Mutating a minibinder against dissimilatory sulfite reductase subunit gamma

A surface that sets positive charges beside aromatic and aliphatic groups poses a mixed problem: a binder has to cover nonpolar atoms without stripping water from charges it cannot pair. This site on the gamma subunit of dissimilatory-type sulfite reductase is such a surface. All structures here are computed rather than measured, so read every effect on binding as a prediction.

Target: MAEIVVGDRHIPLDEDGFLEDASMWDVEVANFLAKTEEVELTDEHWEIINYLRKYYEDFNVAPPVRRMVKDSHRDLQTIYALFPSGPGKGACKIAGLPKPTGCV

Starting minibinder, 76 residues: SKKKEKEAYEKNKDKIEELAEEYLKKVIKKGVLDDEEKLEEYIDMLLSEKMEGYDEYFINVLDKQLKKRIEKYKNQ

Backbone model:
Amino acid sequence: MAEIVVGDRHIPLDEDGFLEDASMWDVEVANFLAKTEEVELTDEHWEIINYLRKYYEDFNVAPPVRRMVKDSHRDLQTIYALFPSGPGKGACKIAGLPKPTGCV
Amino acid sequence: SKKKEKEAYEKNKDKIEELAEEYLKKVIKKGVLDDEEKLEEYIDMLLSEKMEGYDEYFINVLDKQLKKRIEKYKNQ
Repeated sequence: MAEIVVGDRHIPLDEDGFLEDASMWDVEVANFLAKTEEVELTDEHWEIINYLRKYYEDFNVAPPVRRMVKDSHRDLQTIYALFPSGPGKGACKIAGLPKPTGCV
Repeated sequence: SKKKEKEAYEKNKDKIEELAEEYLKKVIKKGVLDDEEKLEEYIDMLLSEKMEGYDEYFINVLDKQLKKRIEKYKNQ
């Protein structure tokens, strides 16, 4: 089991690098996780991250990839350009969601 | 575009129709036909399974062909 240190906080991650406790997520954690993937979060990234957090608050699961594509008005290629590790291991992980079924 | 979707359908007709029929059976078995929000969510889940192997035009045509079959089934 790994952990990251963000400020003075020790935040546990699972074996795949996802937060074990979604409630420990904040902007600092998101920026830290993005930096580990050499991603600098822009307004366009935050649109997707905020969408994912809202969806998770509403449904307690990550959205299917096709739903993310439709609701964000971005095709899958654009999502990979923003998050090179993909909608699951990239976007959902940086957004502090658990590893979603059907995300790539 | 509609032109690229038509080309994708013509090129992949047998596979798209096979998947549409398979997915119709799954939708019926799932029992979501009477709840439009749950139906749309389940369809998106099924289609997401194919997004890594097929382009957006294929996926859009499959979506349309599945929904056409759902509508026909509901109107019997």

On the binder's second helix, Glu40 and Asp44 form salt bridges with target Lys70, and Asp44 also pairs with target Arg66 and Arg67. Binder Ser48 hydrogen-bonds to the target backbone at Val65 and Arg66, while Ile59, Asn60 and Asp63 of the third helix gather around that same arginine. Each mutant is built on and compared with the baseline, the best design so far.

Model output for E41Q+I59E indicates impaired binding. In the baseline, Glu41 hydrogen-bonds to target Tyr55 and Ile59 rests against target Arg66. A glutamate near an arginine looks attractive, but arginine also has a hydrocarbon stem, which isoleucine may cover better. The mutant has no reliable pose in which to check this.

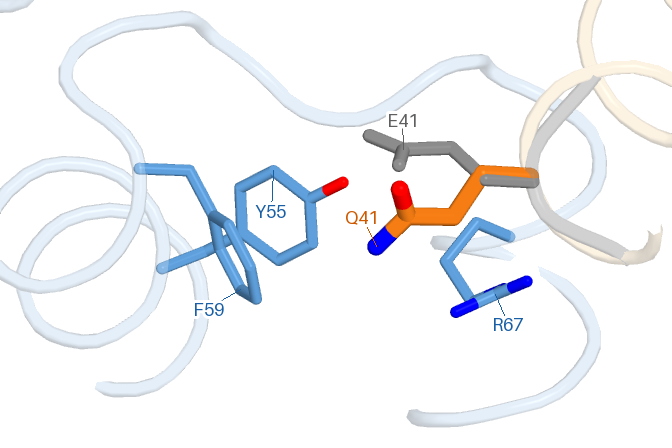
E41Q overlaid on the baseline pose, with the old side chain in gray, the new one in orange, and target Tyr55, Phe59 and Arg67 in blue. In every panel, a dashed line is a polar contact in that particular model; the discussion ignores those that don't recur across predictions.

Predicted binding after E41I+N60W+D63Q is weaker. Isoleucine cannot keep the hydrogen bond to target Tyr55, and the other mutations replace polar partners of target Arg66: the hydrogen-bonding Asn60 and the salt-bridging Asp63. The new arrangement is uncertain, but a poorly satisfied arginine is a plausible cost.

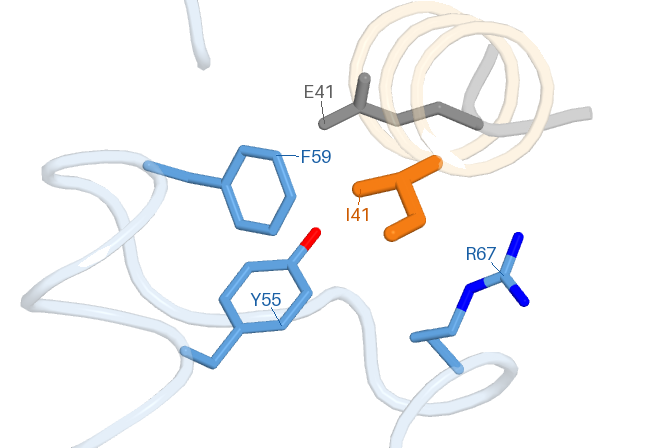
E41I with target Tyr55, Phe59 and Arg67.

The modeled interaction between the target and the L47F+D63S mutant suffers. Both original residues lie against target Arg66, and Asp63 also pairs with its charge. Serine is short and neutral, and phenylalanine may not fit the space leucine fills, although neither can be placed with confidence.

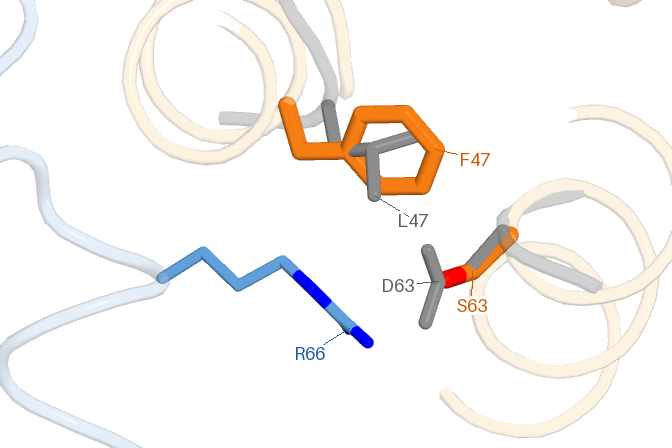
L47F+D63S overlaid on the baseline pose, with target Arg66.

Here D44W+M45V+E52S lowers predicted binding and leaves the pose unresolved. Met45 only grazes target Pro64 in the baseline, and Glu52 hydrogen-bonds to target Tyr80. The likeliest loss is Asp44, since tryptophan cannot replace its salt bridges to the target's basic cluster.

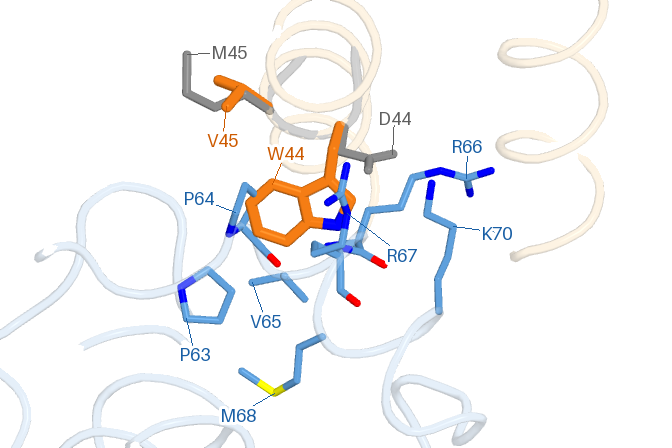
D44W+M45V overlaid on the baseline pose, with target Pro64, Arg66, Arg67 and Lys70.

In terms of computed binding, E37R+E52Y+G53E is an improvement over the baseline. Tyr52 trades the glutamate's hydrogen bond for packing against target Leu76, Tyr80 and Val104, a largely nonpolar patch that should suit a ring. Arg37 lies against target Phe59, which Glu37 hardly reached, while position 53 makes no lasting contact before or after. Binder Glu40 gains a salt bridge to target Arg67, and Asp44 gives up its bridge to target Lys70 and its packing on Arg66. The new packing probably helps, and all three mutations enter the baseline.

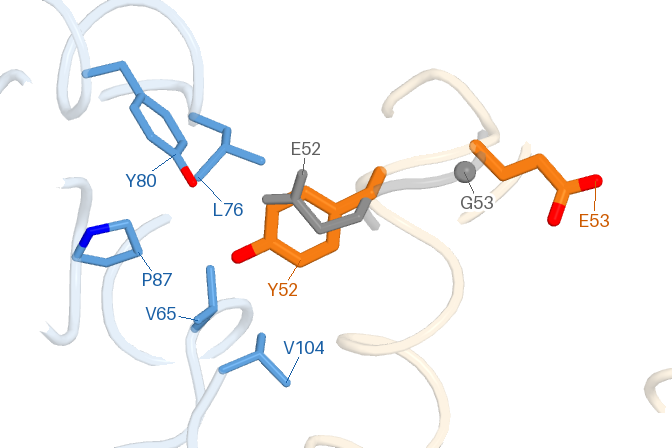
E52Y+G53E with target Leu76, Tyr80 and Val104.

E41D+D44E+S48N is predicted to leave the binder's hold on the target far looser. Glu41 now only skims target Val61 and Pro64, but Asp44 fits against Pro64 while pairing with the target's arginines, and Ser48 bonds to its backbone. No dependable pose emerges. Backbone hydrogen bonds demand exact spacing, so even conservative lengthening at 44 and 48 may push the helix away.

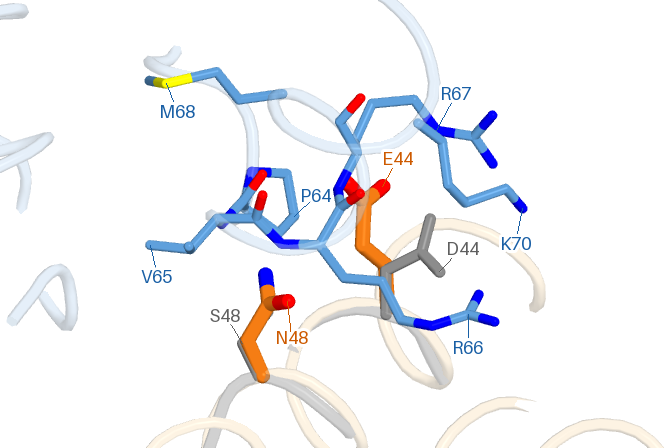
D44E+S48N overlaid on the baseline pose, with target Pro64, Val65, Arg66 and Arg67.

For E40D+S48D+Y52I, the model reports severely impaired binding, with no trustworthy geometry. The shorter Asp40 may fall short of target Arg67 and Lys70, and Asp48 would put a charge where a small hydroxyl meets the target backbone. Isoleucine remains hydrophobic but lacks the reach of Tyr52 across the patch around target Tyr80.

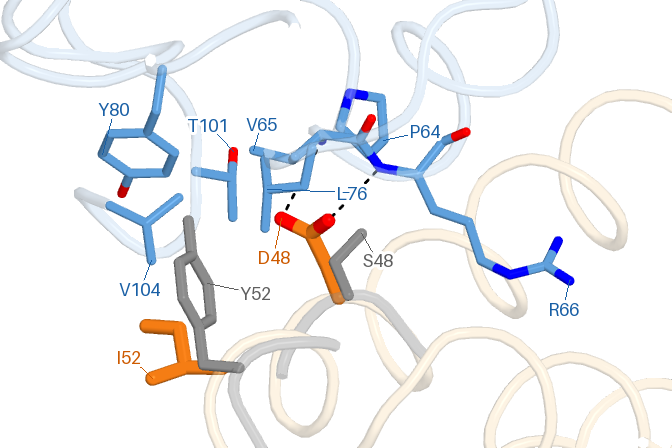
S48D+Y52I with target Val65, Arg66, Leu76 and Tyr80.

Binding after E49P+D63E is expected to be stronger. Pro49 settles against target Gly102, where Glu49 had no steady partner. Glu63 no longer packs against target Arg66 as the aspartate did, but keeps that salt bridge and adds one to Lys70, presumably through its extra length. Binder Asp44 now leans on target Arg66 and Arg67 but loses its bridge to Arg66, and binder Lys67 comes near the like charge of target Lys70. Both mutations are carried forward.

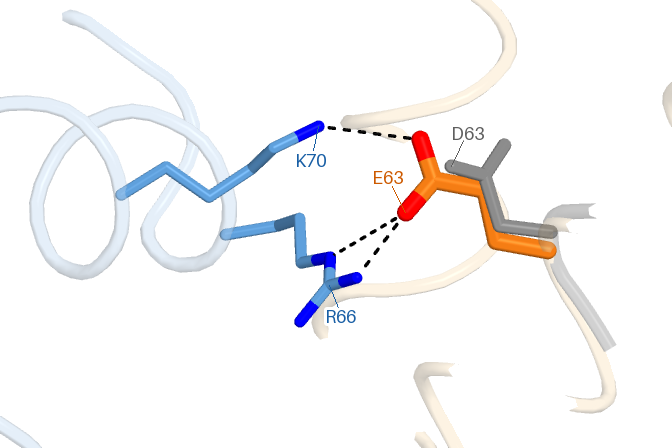
D63E with target Arg66 and Lys70.

The predicted interaction of the R37P+D44Y+N60E mutant with the target suffers badly. It replaces the side chains that cover target Phe59, pair with Arg67 and hydrogen-bond to Arg66, respectively. Proline may disturb the helix, and tyrosine may crowd the aspartate's site, but the structure is too uncertain to tell.

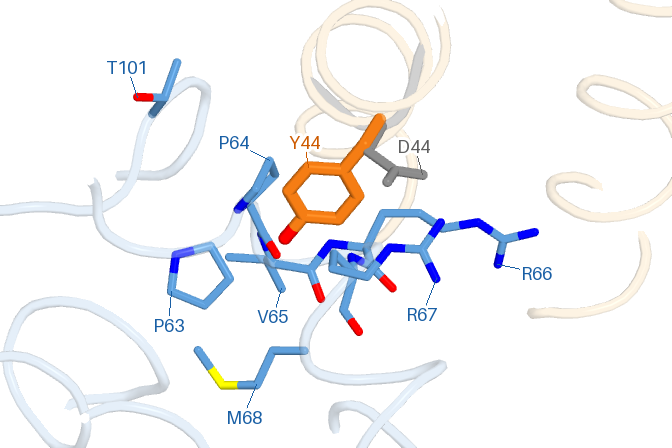
D44Y overlaid on the baseline pose, with target Pro64, Arg66 and Arg67.

Here M51A+E63T sharply lowers computed binding, and no clear pose remains. Met51 spans target Val65, Arg66 and Val69, so alanine would probably leave a gap. Threonine cannot maintain the salt bridges from Glu63 to target Arg66 and Lys70. Either loss could dominate.

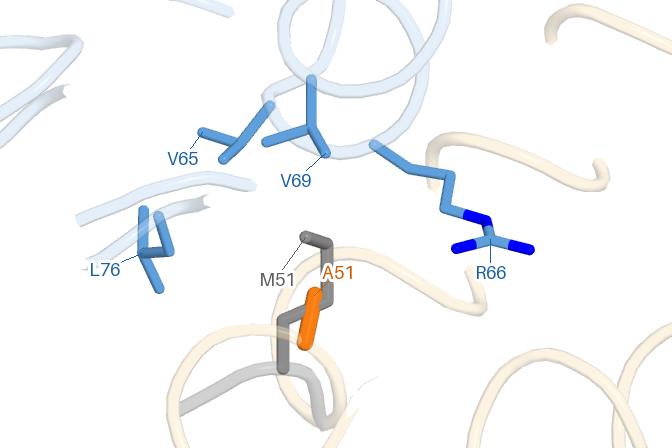
M51A overlaid on the baseline pose, with target Val65, Arg66, Val69 and Leu76.

In terms of predicted binding, R37P+P49E is a step backward from the baseline. Pro37 loses the arginine's contact with target Phe59, and Glu49 only brushes target Gly102, where proline sat closely. Binder Lys67 is no longer near target Lys70, but any relief of repulsion apparently fails to repay the lost packing.

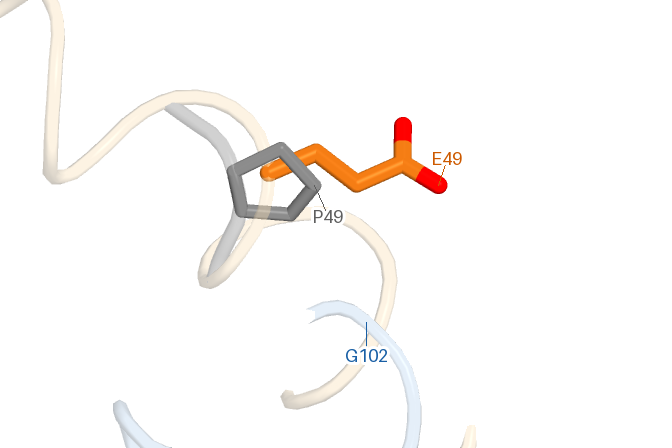
P49E with target Gly102.

E41F+L46F+Q65K leaves the modeled hold on the target tighter. Glu41 made only glancing contact with target Tyr55, Val61 and Pro64, whereas Phe41 packs against Val61 and Pro64, nonpolar residues better matched to a ring than to a carboxylate. Binder Tyr52 also gains a hydrogen bond to target Tyr80. Positions 46 and 65 have no stable target contact in either design, which points to Phe41 without isolating it. This mutant becomes the baseline.

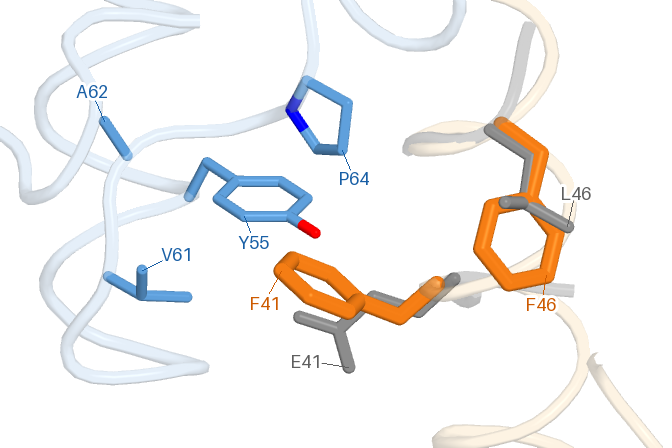
E41F+L46F with target Tyr55, Val61, Ala62 and Pro64.

Model output for F41L+D44Y shows greatly impaired binding and no credible pose. Leucine offers target Val61 and Pro64 less surface than phenylalanine does. Tyrosine removes the charge that pairs with target Arg67 and adds bulk where Asp44 already fits closely, echoing the earlier mutants with a ring at 44.

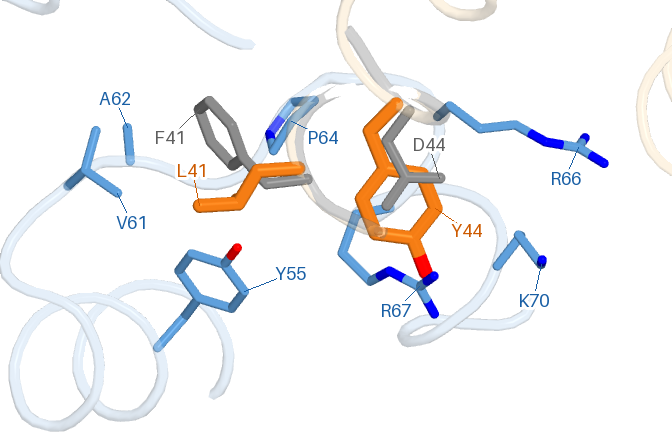
F41L+D44Y overlaid on the baseline pose, with target Val61, Pro64, Arg66 and Arg67.

Computed binding after F41H+M51E+Y52E is much weaker. The binder shifts, and His41 leaves target Val61 and Pro64 for Tyr55 and Phe59, hydrogen-bonding to the tyrosine. Binder Glu51 and Asp44 form salt bridges with target Arg66, as binder Arg37 does with target Asp58. However, Glu51 abandons target Val65 and Val69, Glu52 finds no steady partner, Asp44 leaves target Pro64, and Ser48 loses its backbone bonds. New charge pairs seem a poor exchange for that close fit.

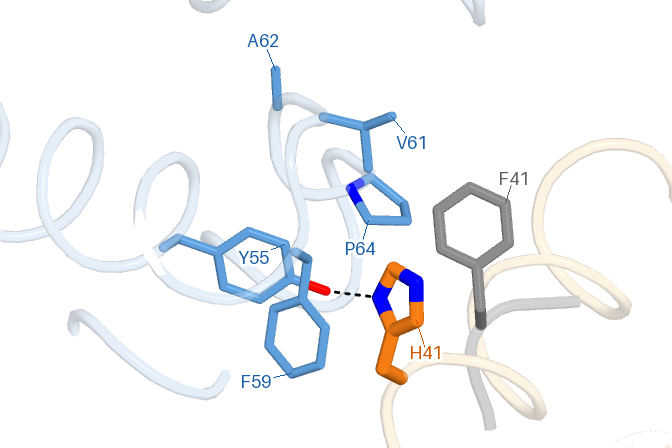
F41H with target Tyr55, Phe59, Val61 and Pro64.

The interaction between the target and the R37V+D44W+N60Y mutant is predicted to suffer heavily. Valine may be too short to reach target Phe59, and large rings replace the small polar groups that engage target Arg66 and Arg67. Crowding is a reasonable guess, though the new contacts cannot be established.

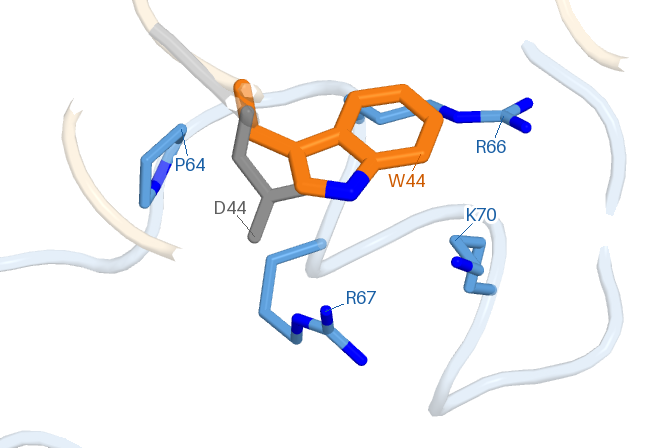
D44W overlaid on the baseline pose, with target Pro64, Arg66, Arg67 and Lys70.

Here R37W+Y57D raises predicted binding. Trp37 lies against target Phe59 as arginine did, and its broad ring may cover that residue better. Binder Met45 gains packing against target Thr101. Position 57 has no persistent target contact either way, so contacts do not explain any part it plays. Both mutations are kept.

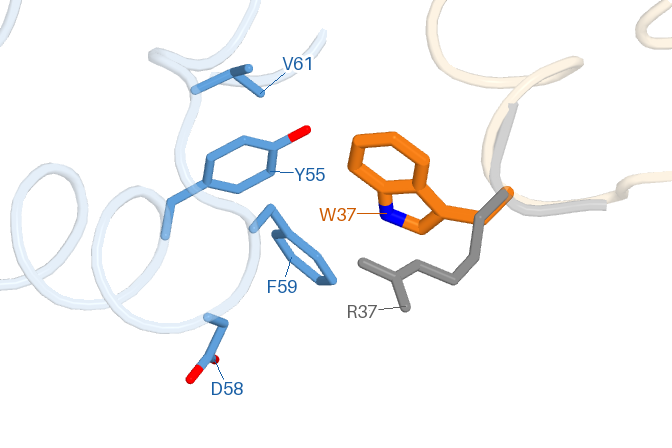
R37W with target Tyr55, Asp58, Phe59 and Val61.

This last mutant is the best design overall, with predicted binding far better than at the start. Relative to the starting sequence, it carries E37W+E41F+L46F+E49P+E52Y+G53E+Y57D+D63E+Q65K.

Final design: SKKKEKEAYEKNKDKIEELAEEYLKKVIKKGVLDDEWKLEFYIDMFLSPKMYEYDEDFINVLEKKLKKRIEKYKNQ

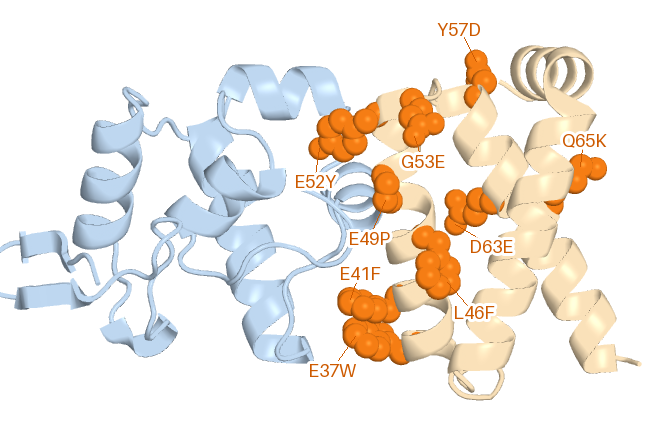
The final complex, with the target in pale blue, the binder in pale orange, and side chains that differ from the start as orange spheres.

The predictions favor a binder that surrounds the target's basic cluster with well-fitted side chains. Glu40 and a compact Asp44 pair with target Arg67, while the longer acid Glu63 reaches target Arg66 and Lys70. Binder Leu47 and Ile59 give Arg66 nonpolar cover, and Asn60 gives it a hydrogen bond. A small hydroxyl at 48 meets the target backbone, and a long nonpolar Met51 covers target Val65 and Val69.

Around this center, the favored designs use aromatic rings: Trp37 on target Phe59, Phe41 on target Val61 and Pro64, and Tyr52 on target Leu76 and Tyr80. The predictions argue against larger residues at 44 or 48, alanine or glutamate at 51, proline or valine at 37, a neutral residue at 63, and giving up the rings at 41 and 52. Because every mutant combines several mutations, these preferences are inferences from the whole series rather than isolated effects.